# Changing a nanobody against a bacterial YCII-related domain-containing protein

Target, a YCII-related domain-containing protein: MEYMIVFKEPQSDFERRHDDAYWGAWGAYIAALQQSGVSKGGNGLQPPHTATQVRVRNGQRQVQDGPYPDTKEHLGGYFVIDVPSLDQALEWAARAPCASTGSVEVRPVLPPMEAPHA

Starting nanobody, numbered sequentially along the chain: DVQLVESGGGLVQPGGSLRLSCAASGFTFRGYIMGWFRQAPGKEREFIGAIIGYGGPAFYAISEKGRFTISRDNSKNTLYLQMNSLRPEDTAVYYCAKAIGWNARPSSRYDYWGQGTLVTVSS

Predicted complex (target, then binder):
């Protein structure tokens, strides 16, 4: 089954991206995922201040730069993994560097959309 | 502009060793996963392995049997492939490539490629 694992990092983690030790820990995790063959895709994301939000209200586009206010943890990256069970997905999530400093959300991926009949 | 230039290919006897280099420029080399692929005549491009940036480890094709080692020197913007115990079936053009993101096995996940260096293994 496919699960999305979403890495949620506190601001202090994003500040540590200047340090090779931060990327050393993430590199080890990424390499383990890739070596296992379970990864279907993933990426790291730039810090929250680089984000742009877009909303449409009454037909008008509203645009706001920067992170959501009053959040303690921000999206830092993700993987989609294909593993036999939720327990195995949780094991991969717990190994992520941000599992101890922030959190990792694990969510099943929707099944493929039904194809139209001919 | 992103440029990747492979070197170090050539003719080698079976059982021999060869070290390939890939000189990188035009991007922040240390921050990207870098990969090695090869393409034998009449075959599709085959993933050999890749290496994480920032001093991280390498990972290899599931079929890899431990004869090849990937390393990088981030101070020189250079990627390496050490090939040992070479066999005639290793004859191919070898390519280095820059990954787009963290999923770095399929060739479609690499956006820049070198021109390749030919390795010929013959008795």
């Amino acid at each position: 089954m496919e699960y999305m694992i979403v890495f949620k990092e506190p601001q202090s983690d994003f500040e540590r991206r200047h340090d090779d030790a931060y990327w050393g820990a993430w590199g080890a995790y990424i390499a383990a995922l890739q070596q296992s063959g379970v990864s279907k895709g993933g990426n790291g994301l730039q810090p929250p201040h680089t984000a742009t939000q877009v909303r449409v209200r009454n037909g008008q586009r509203q645009v706001q730069d920067g992170p959501y206010p009053d959040t303690k943890e921000h999206l830092g990256g993700y993987f989609v993994i294909d593993v036999p069970s939720l327990d195995q997905a949780l094991e991969w999530a717990a190994r992520a560097p941000c599992a101890s400093t922030g959190s990792v959300e694990v969510r099943p991926v929707l099944p493929p959309m039904e194809a139209p009949h001919a | 502009d992103v440029q990747l230039v492979e070197s170090g290919g050539g003719l080698v006897q079976p059982g021999g060793s060869l070290r390939l280099s890939c000189a990188a420029s035009g991007f922040t080399f240390r921050g990207y996963i870098m990969g090695w692929f090869r393409q034998a005549p009449g075959k599709e491009r085959e993933f050999i392995g890749a290496i994480i940036g920032y001093g991280g480890p390498a990972f290899y094709a599931i079929s890899e049997k431990g004869r090849f080692t990937i390393s990088r020197d981030n101070s020189k913007n250079t990627l390496y492939l050490q090939m040992n115990s070479l066999r005639p079936e290793d004859t191919a053009v070898y390519y280095c490539a820059k990954a787009i993101g963290w999923n770095a096995r399929p060739s479609s996940r690499y956006d820049y490629w070198g021109q390749g260096t030919l390795v010929t293994v013959s008795s």

All structures and binding effects described here are computed predictions, not measurements.

## Design 1: I52V, Y54K, F59I

In the binder's CDR2 loop, I52 rests against target G27, I30 and A31, Y54 against target W23, and F59 against target A31, Q34 and Q35. Judge the I52V, Y54K, F59I variant: does binding drop?

Result: Yes, predicted binding drops sharply, and no reliable complex emerges. Removing both aromatic rings may cost too much packing, but the changes cannot be judged separately. The starting nanobody remains the parent sequence, which is replaced only when a design improves on it.

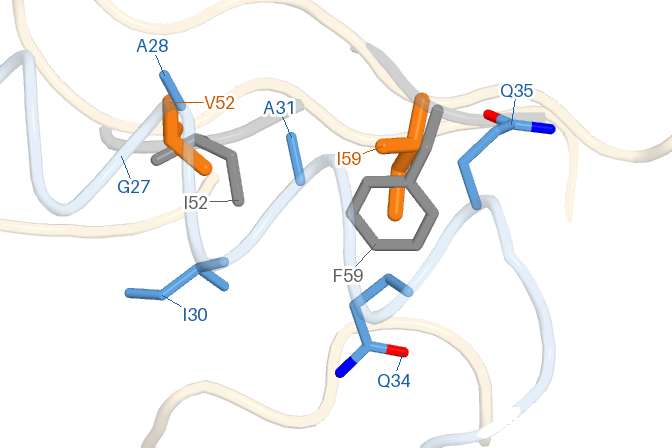
F59I and I52V, with old side chains gray, new ones orange, and target G27, A28, I30, A31, Q34 and Q35 blue. Each close-up shows one of several predicted models, with close polar atoms joined by dashes; some don't hold up in repeat predictions, and the text doesn't count them.

## Design 2: A104G

Binder A104, in CDR3, only grazes target Q34. Does A104G make the binder bind better?

Result: No, it is predicted to bind far worse, and its placement becomes uncertain. So faint a contact hardly explains this; glycine may make the loop too flexible.

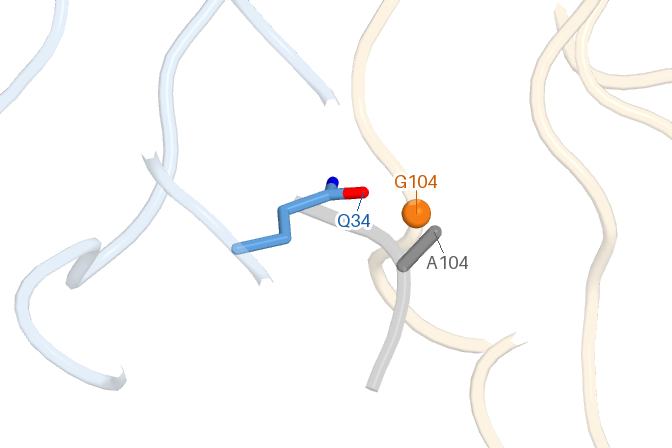
A104G beside target Q34.

## Design 3: I52V

Binder I52 meets a target helix at G27, I30 and A31. What's the binding verdict on I52V alone?

Result: Favorable, with stronger predicted binding. Valine keeps the same contacts, and its smaller size may fit more comfortably against the helix. This suggests that the loss in design 1 involves the other changes. I52V enters the parent sequence.

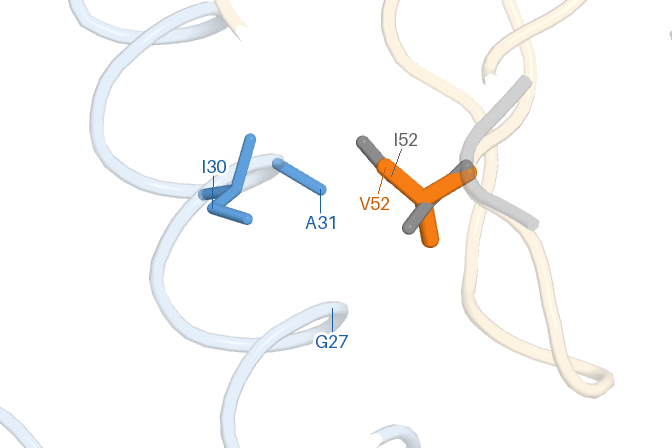
I52V against target G27, I30 and A31.

## Design 4: R105P

In CDR3, binder R105 hydrogen-bonds to the backbone of target Q34. Is the R105P variant likely to gain or lose affinity?

Result: It is expected to lose a great deal, and no dependable binding mode is found. Proline cannot donate that hydrogen bond, and its ring may also distort the loop.

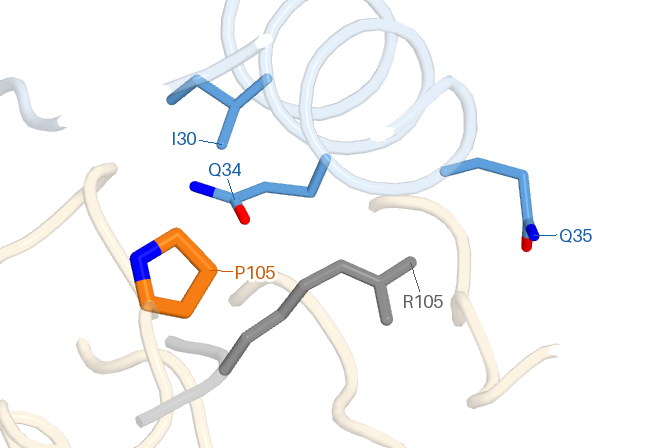
R105P, overlaid on the earlier design's pose, near target I30, Q34 and Q35.

## Design 5: V52L, Y54V

Binder V52 touches target G27, I30 and A31, while binder Y54 lies against target W23. Imagine the parent sequence with only V52L and Y54V added: how would its affinity compare?

Result: Predicted affinity is much lower. L52 keeps target G27 and I30 but loses A31, and V54 touches target D20 instead of W23. A poorly fitting leucine, lost aromatic packing or both could be responsible.

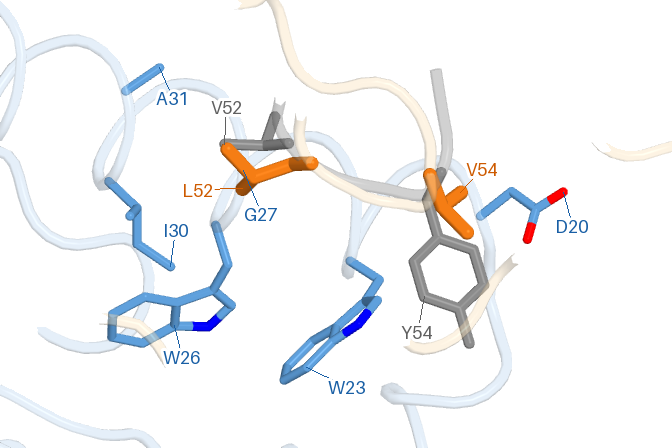
V52L and Y54V with target D20, W23, G27, I30 and A31.

## Design 6: P57Q, N103K, R109Y

Binder P57, in CDR2, sits against target A28 and A31. In CDR3, N103 contacts target G41 and R109 brushes target N43. Weaker or stronger: the binder with P57Q, N103K and R109Y?

Result: Much weaker in the prediction, with no trustworthy pose. Losing proline's compact packing or placing a long, positive lysine by the target strand may hurt, though neither is isolated.

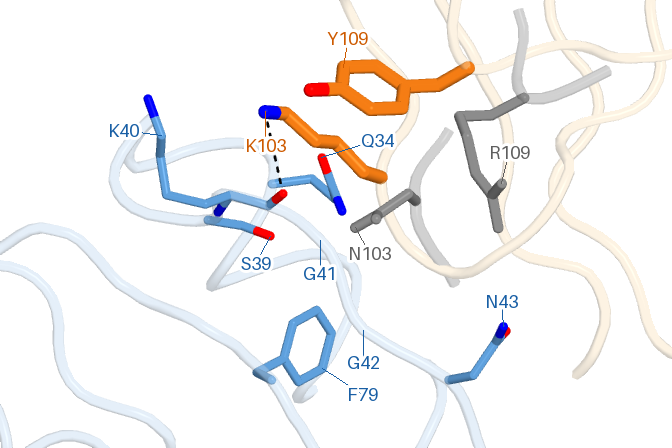
N103K and R109Y near target Q34, K40, G41 and N43.

## Design 7: R30S, V52L, P106D

Binder R30, in CDR1, forms a salt bridge with target D20. V52 contacts target G27, I30 and A31, while P106, in CDR3, has no lasting target contact. Judge the R30S, V52L, P106D variant: does binding drop?

Result: Yes, computed binding drops steeply, and the complex is uncertain. Serine cannot keep the salt bridge, and leucine may crowd the helix.

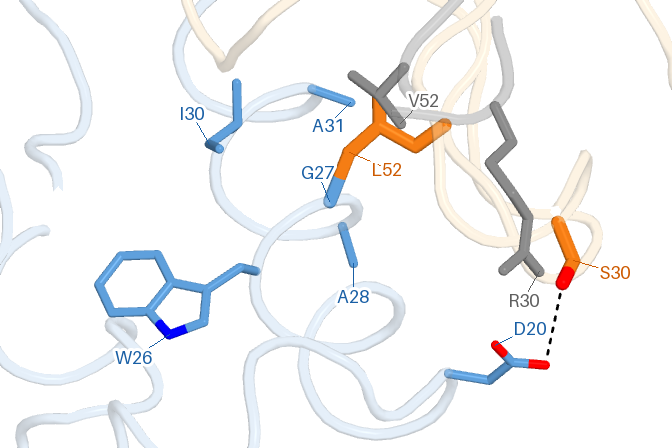
V52L and R30S with target D20, G27, I30 and A31.

## Design 8: N103D, P106D, S108D

Binder N103 lies against target G41; its CDR3 neighbors P106 and S108 make no consistent contact. Do N103D, P106D and S108D improve binding?

Result: Yes, predicted binding goes up. D103 still touches target G41, D106 and D108 remain without steady partners, and binder R105 now also packs against target Q34. The added negative charge may shift the loop, but the contacts do not reveal which change matters. All three join the parent sequence.

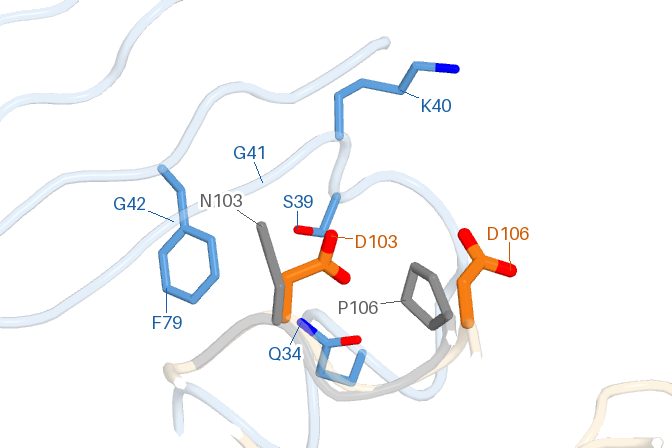
N103D and P106D with target Q34, S39, K40, G41 and G42.

## Design 9: Y54V, W102T, A104Y

Binder W102, in CDR3, nestles among target F7, W26, I30, G42, N43, G44 and F79, and its backbone hydrogen-bonds to target Q34 and G42. Y54 contacts target W23, and A104 grazes target Q34. What's the verdict on Y54V, W102T and A104Y?

Result: Unfavorable, with far weaker predicted binding and no credible pose. Threonine probably cannot fill the space tryptophan leaves, although the other changes may contribute.

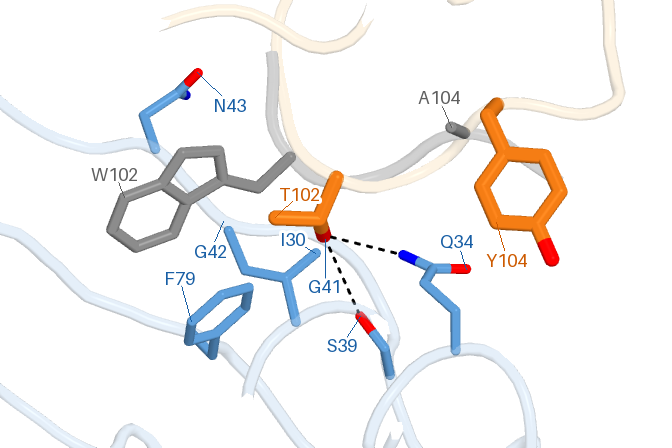
W102T and A104Y with target I30, Q34, G42, N43 and F79.

## Design 10: I33F, F59T

Binder I33, in CDR1, just reaches target I30, and F59 covers target A31, Q34 and Q35. Is the I33F, F59T variant likely to gain or lose affinity?

Result: A large loss is predicted. F33 packs against target I30, but T59 keeps only target A31. Binder V52 also loses target A31, and binder R105 stops packing against target Q34. The new ring apparently cannot compensate, and may itself displace its neighbors.

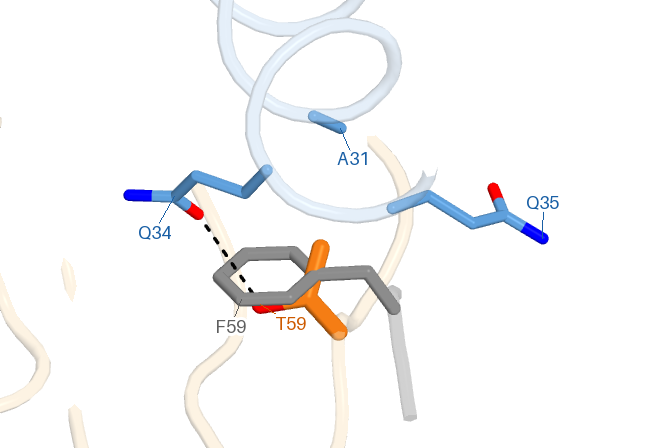
F59T beside target A31, Q34 and Q35.

## Design 11: P57Y, R105Y

Binder P57 touches target A28 and A31, while R105 leans on target Q34 and hydrogen-bonds to its backbone. Imagine the parent sequence with P57Y and R105Y: how would affinity compare?

Result: Modelled affinity is lower. Y105 preserves both kinds of contact with target Q34, whereas Y57 touches target G27 and A28 and loses A31. That points tentatively to position 57, though losing arginine's charge could also matter.

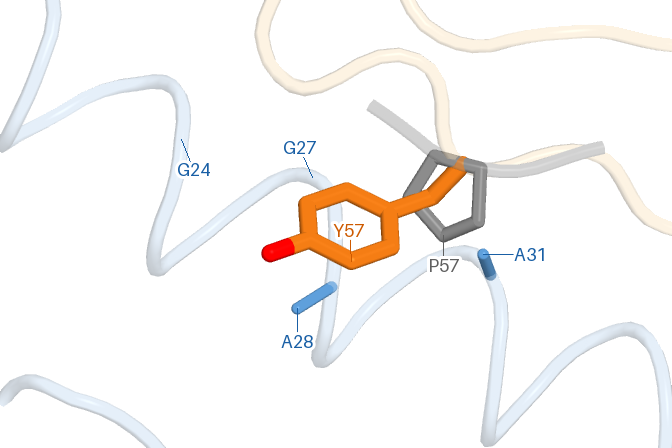
P57Y with target G24, G27, A28 and A31.

## Design 12: R30G, Y54E

Binder R30 pairs with the negative charge of target D20, and Y54 rests on target W23. Weaker or stronger: the binder with R30G and Y54E?

Result: Weaker, as computed. G30 has no lasting contact, and E54 brings its own negative charge close to target D20. Trading attraction for repulsion is the likely cause.

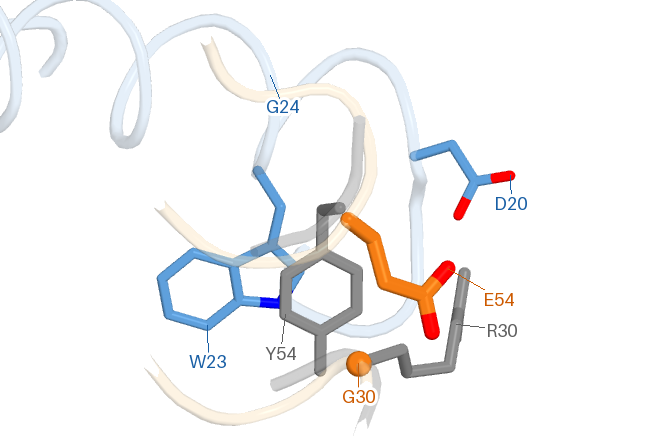
Y54E and R30G near target D20, W23 and G24.

## Design 13: W102L

Binder W102 fills the space between target helix residues W26 and I30 and target strand residues F7, G42, N43, G44 and F79. Judge the W102L variant: does binding drop?

Result: Yes, predicted binding drops greatly. Leucine keeps target I30, N43 and F79 and the backbone hydrogen bond to target Q34, but loses target F7, W26, G42 and G44. This lone change shows the position's importance: tryptophan's broad, flat ring probably covers surface that leucine cannot reach.

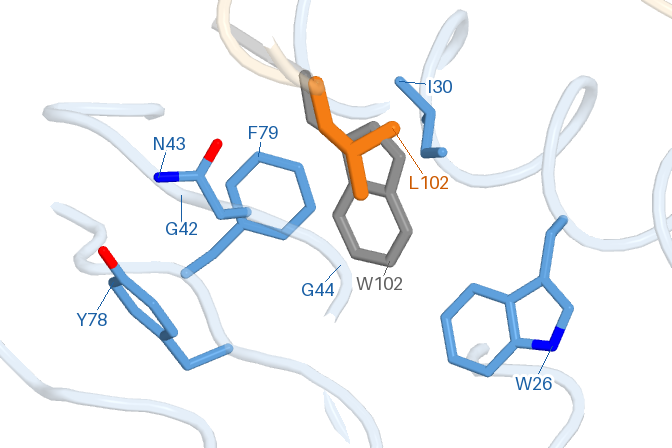
W102L among target W26, I30, G42, N43, G44 and F79.

## Design 14: P57A, W102R, D103S

Binder P57 contacts target A28 and A31, W102 occupies the target's aromatic-lined pocket, and D103 touches target G41. Do P57A, W102R and D103S improve binding?

Result: No, modelled binding is far worse. R102 keeps only the contacts that leucine keeps, and A57 merely skims target G27 and A31. S103 gains a hydrogen bond to the backbone of target G42, apparently too little to offset the lost packing.

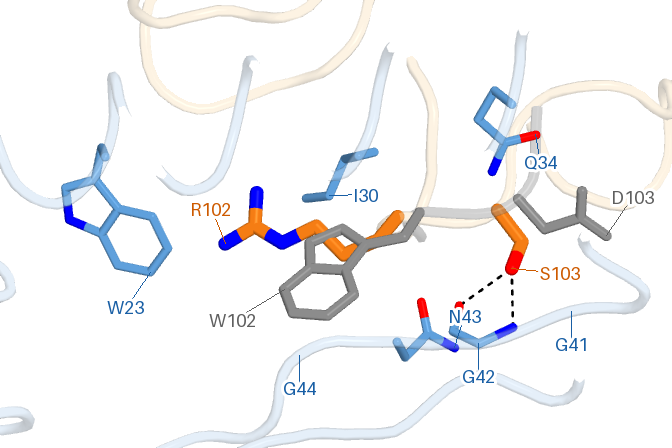
W102R and D103S with target I30, Q34, G41, G42 and N43.

## Design 15: V52Q, F59T, D103Y

Binder V52 and F59 lie along the target helix around A31, while D103 meets target G41. What's the binding verdict on V52Q, F59T and D103Y?

Result: Unfavorable, with much weaker predicted binding and an unresolved pose. Polar side chains at 52 and 59 may suit this largely nonpolar patch poorly; the tyrosine's share is unknown.

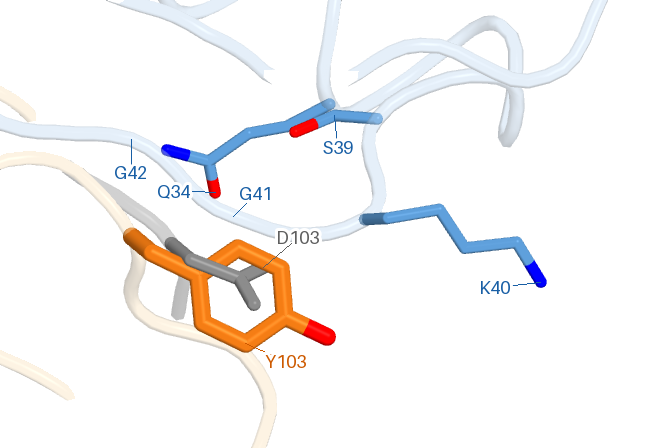
D103Y near target Q34, S39, K40, G41 and G42.

## Design 16: V52I, D103N, D106P

Binder V52 contacts target G27, I30 and A31, D103 touches target G41, and D106 has no regular partner. V52I, D103N and D106P restore the starting residues. Is affinity likely to rise or fall?

Result: It is expected to fall a long way, and the binder cannot be placed reliably. Only S108D remains from the earlier gains, so it seems insufficient alone.

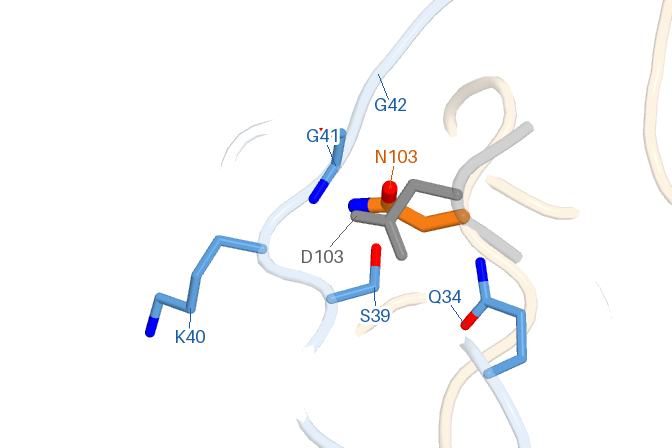
D103N beside target Q34, S39, K40, G41 and G42.

## Design 17: Y54K, G101T

Binder Y54 lies on target W23, and G101, in CDR3, lightly touches target G42 and N43. Imagine the parent sequence with Y54K and G101T: how would affinity compare?

Result: Predicted affinity is far lower. K54 touches target D20 and G24 instead of W23. T101 packs against and hydrogen-bonds to target N43, but binder W102 loses its packing on target G42. The new contacts may come at the expense of more valuable aromatic ones.

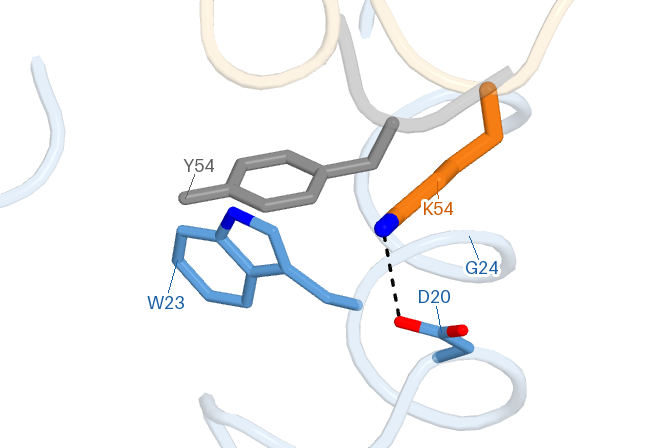
Y54K with target D20, W23 and G24.

## Design 18: R30K, D103E

Binder R30 makes a salt bridge with target D20, and D103 rests against target G41. Weaker or stronger: the binder with R30K and D103E?

Result: Stronger, by prediction. K30 keeps the salt bridge. E103 still touches target G41 and adds hydrogen bonds to target Q34, S39 and the G42 backbone, while the backbone of binder A104 now bonds to target Q34. Glutamate's longer reach is a plausible explanation, although neither change is tested alone. Both are kept.

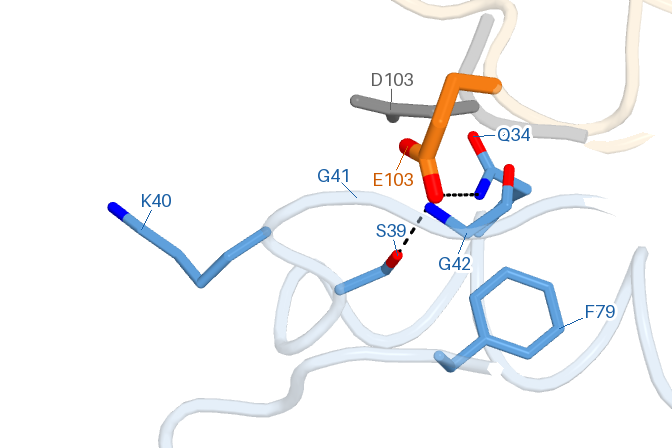
D103E with target Q34, S39, G41 and G42.

## What the predictions favor

Design 18 is the best overall, with far stronger predicted binding than the start and a confidently modelled interface. It carries R30K, I52V, N103E, P106D and S108D.

Final sequence: DVQLVESGGGLVQPGGSLRLSCAASGFTFKGYIMGWFRQAPGKEREFIGAIVGYGGPAFYAISEKGRFTISRDNSKNTLYLQMNSLRPEDTAVYYCAKAIGWEARDSDRYDYWGQGTLVTVSS

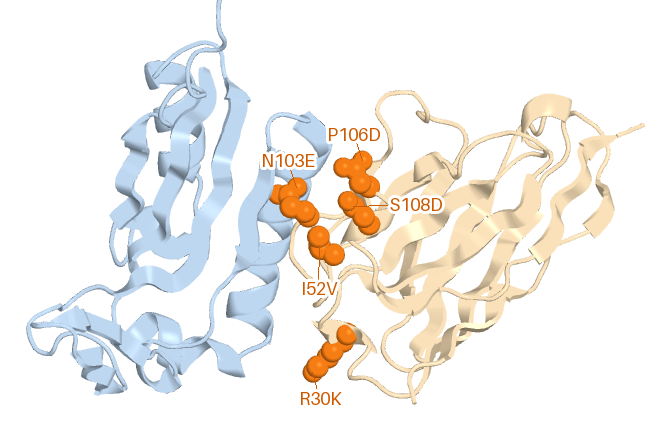
The final complex, with the target pale blue, the binder pale orange and side chains that differ from the start as orange spheres.

In CDR3, the predictions favor tryptophan at 102, lodged between the target's helix and strands. Beside it, they favor glutamate at 103, long enough to hydrogen-bond with target Q34, S39 and G42, and binder A104 and R105, which also engage target Q34. The aspartates at binder 106 and 108 have no established role of their own.

Along the target helix, the favored binder has a compact valine at 52, proline at 57 and aromatic rings at 54 and 59, with the backbone of framework Y60 bonding to target Q35. A positive side chain at binder 30 complements target D20.

The predictions argue most directly against leucine at binder 102, glycine at 104 and proline at 105. Combined changes also suggest avoiding other replacements for binder W102, larger or polar residues at 52, loss of the rings at 54 and 59, and negative charge beside target D20.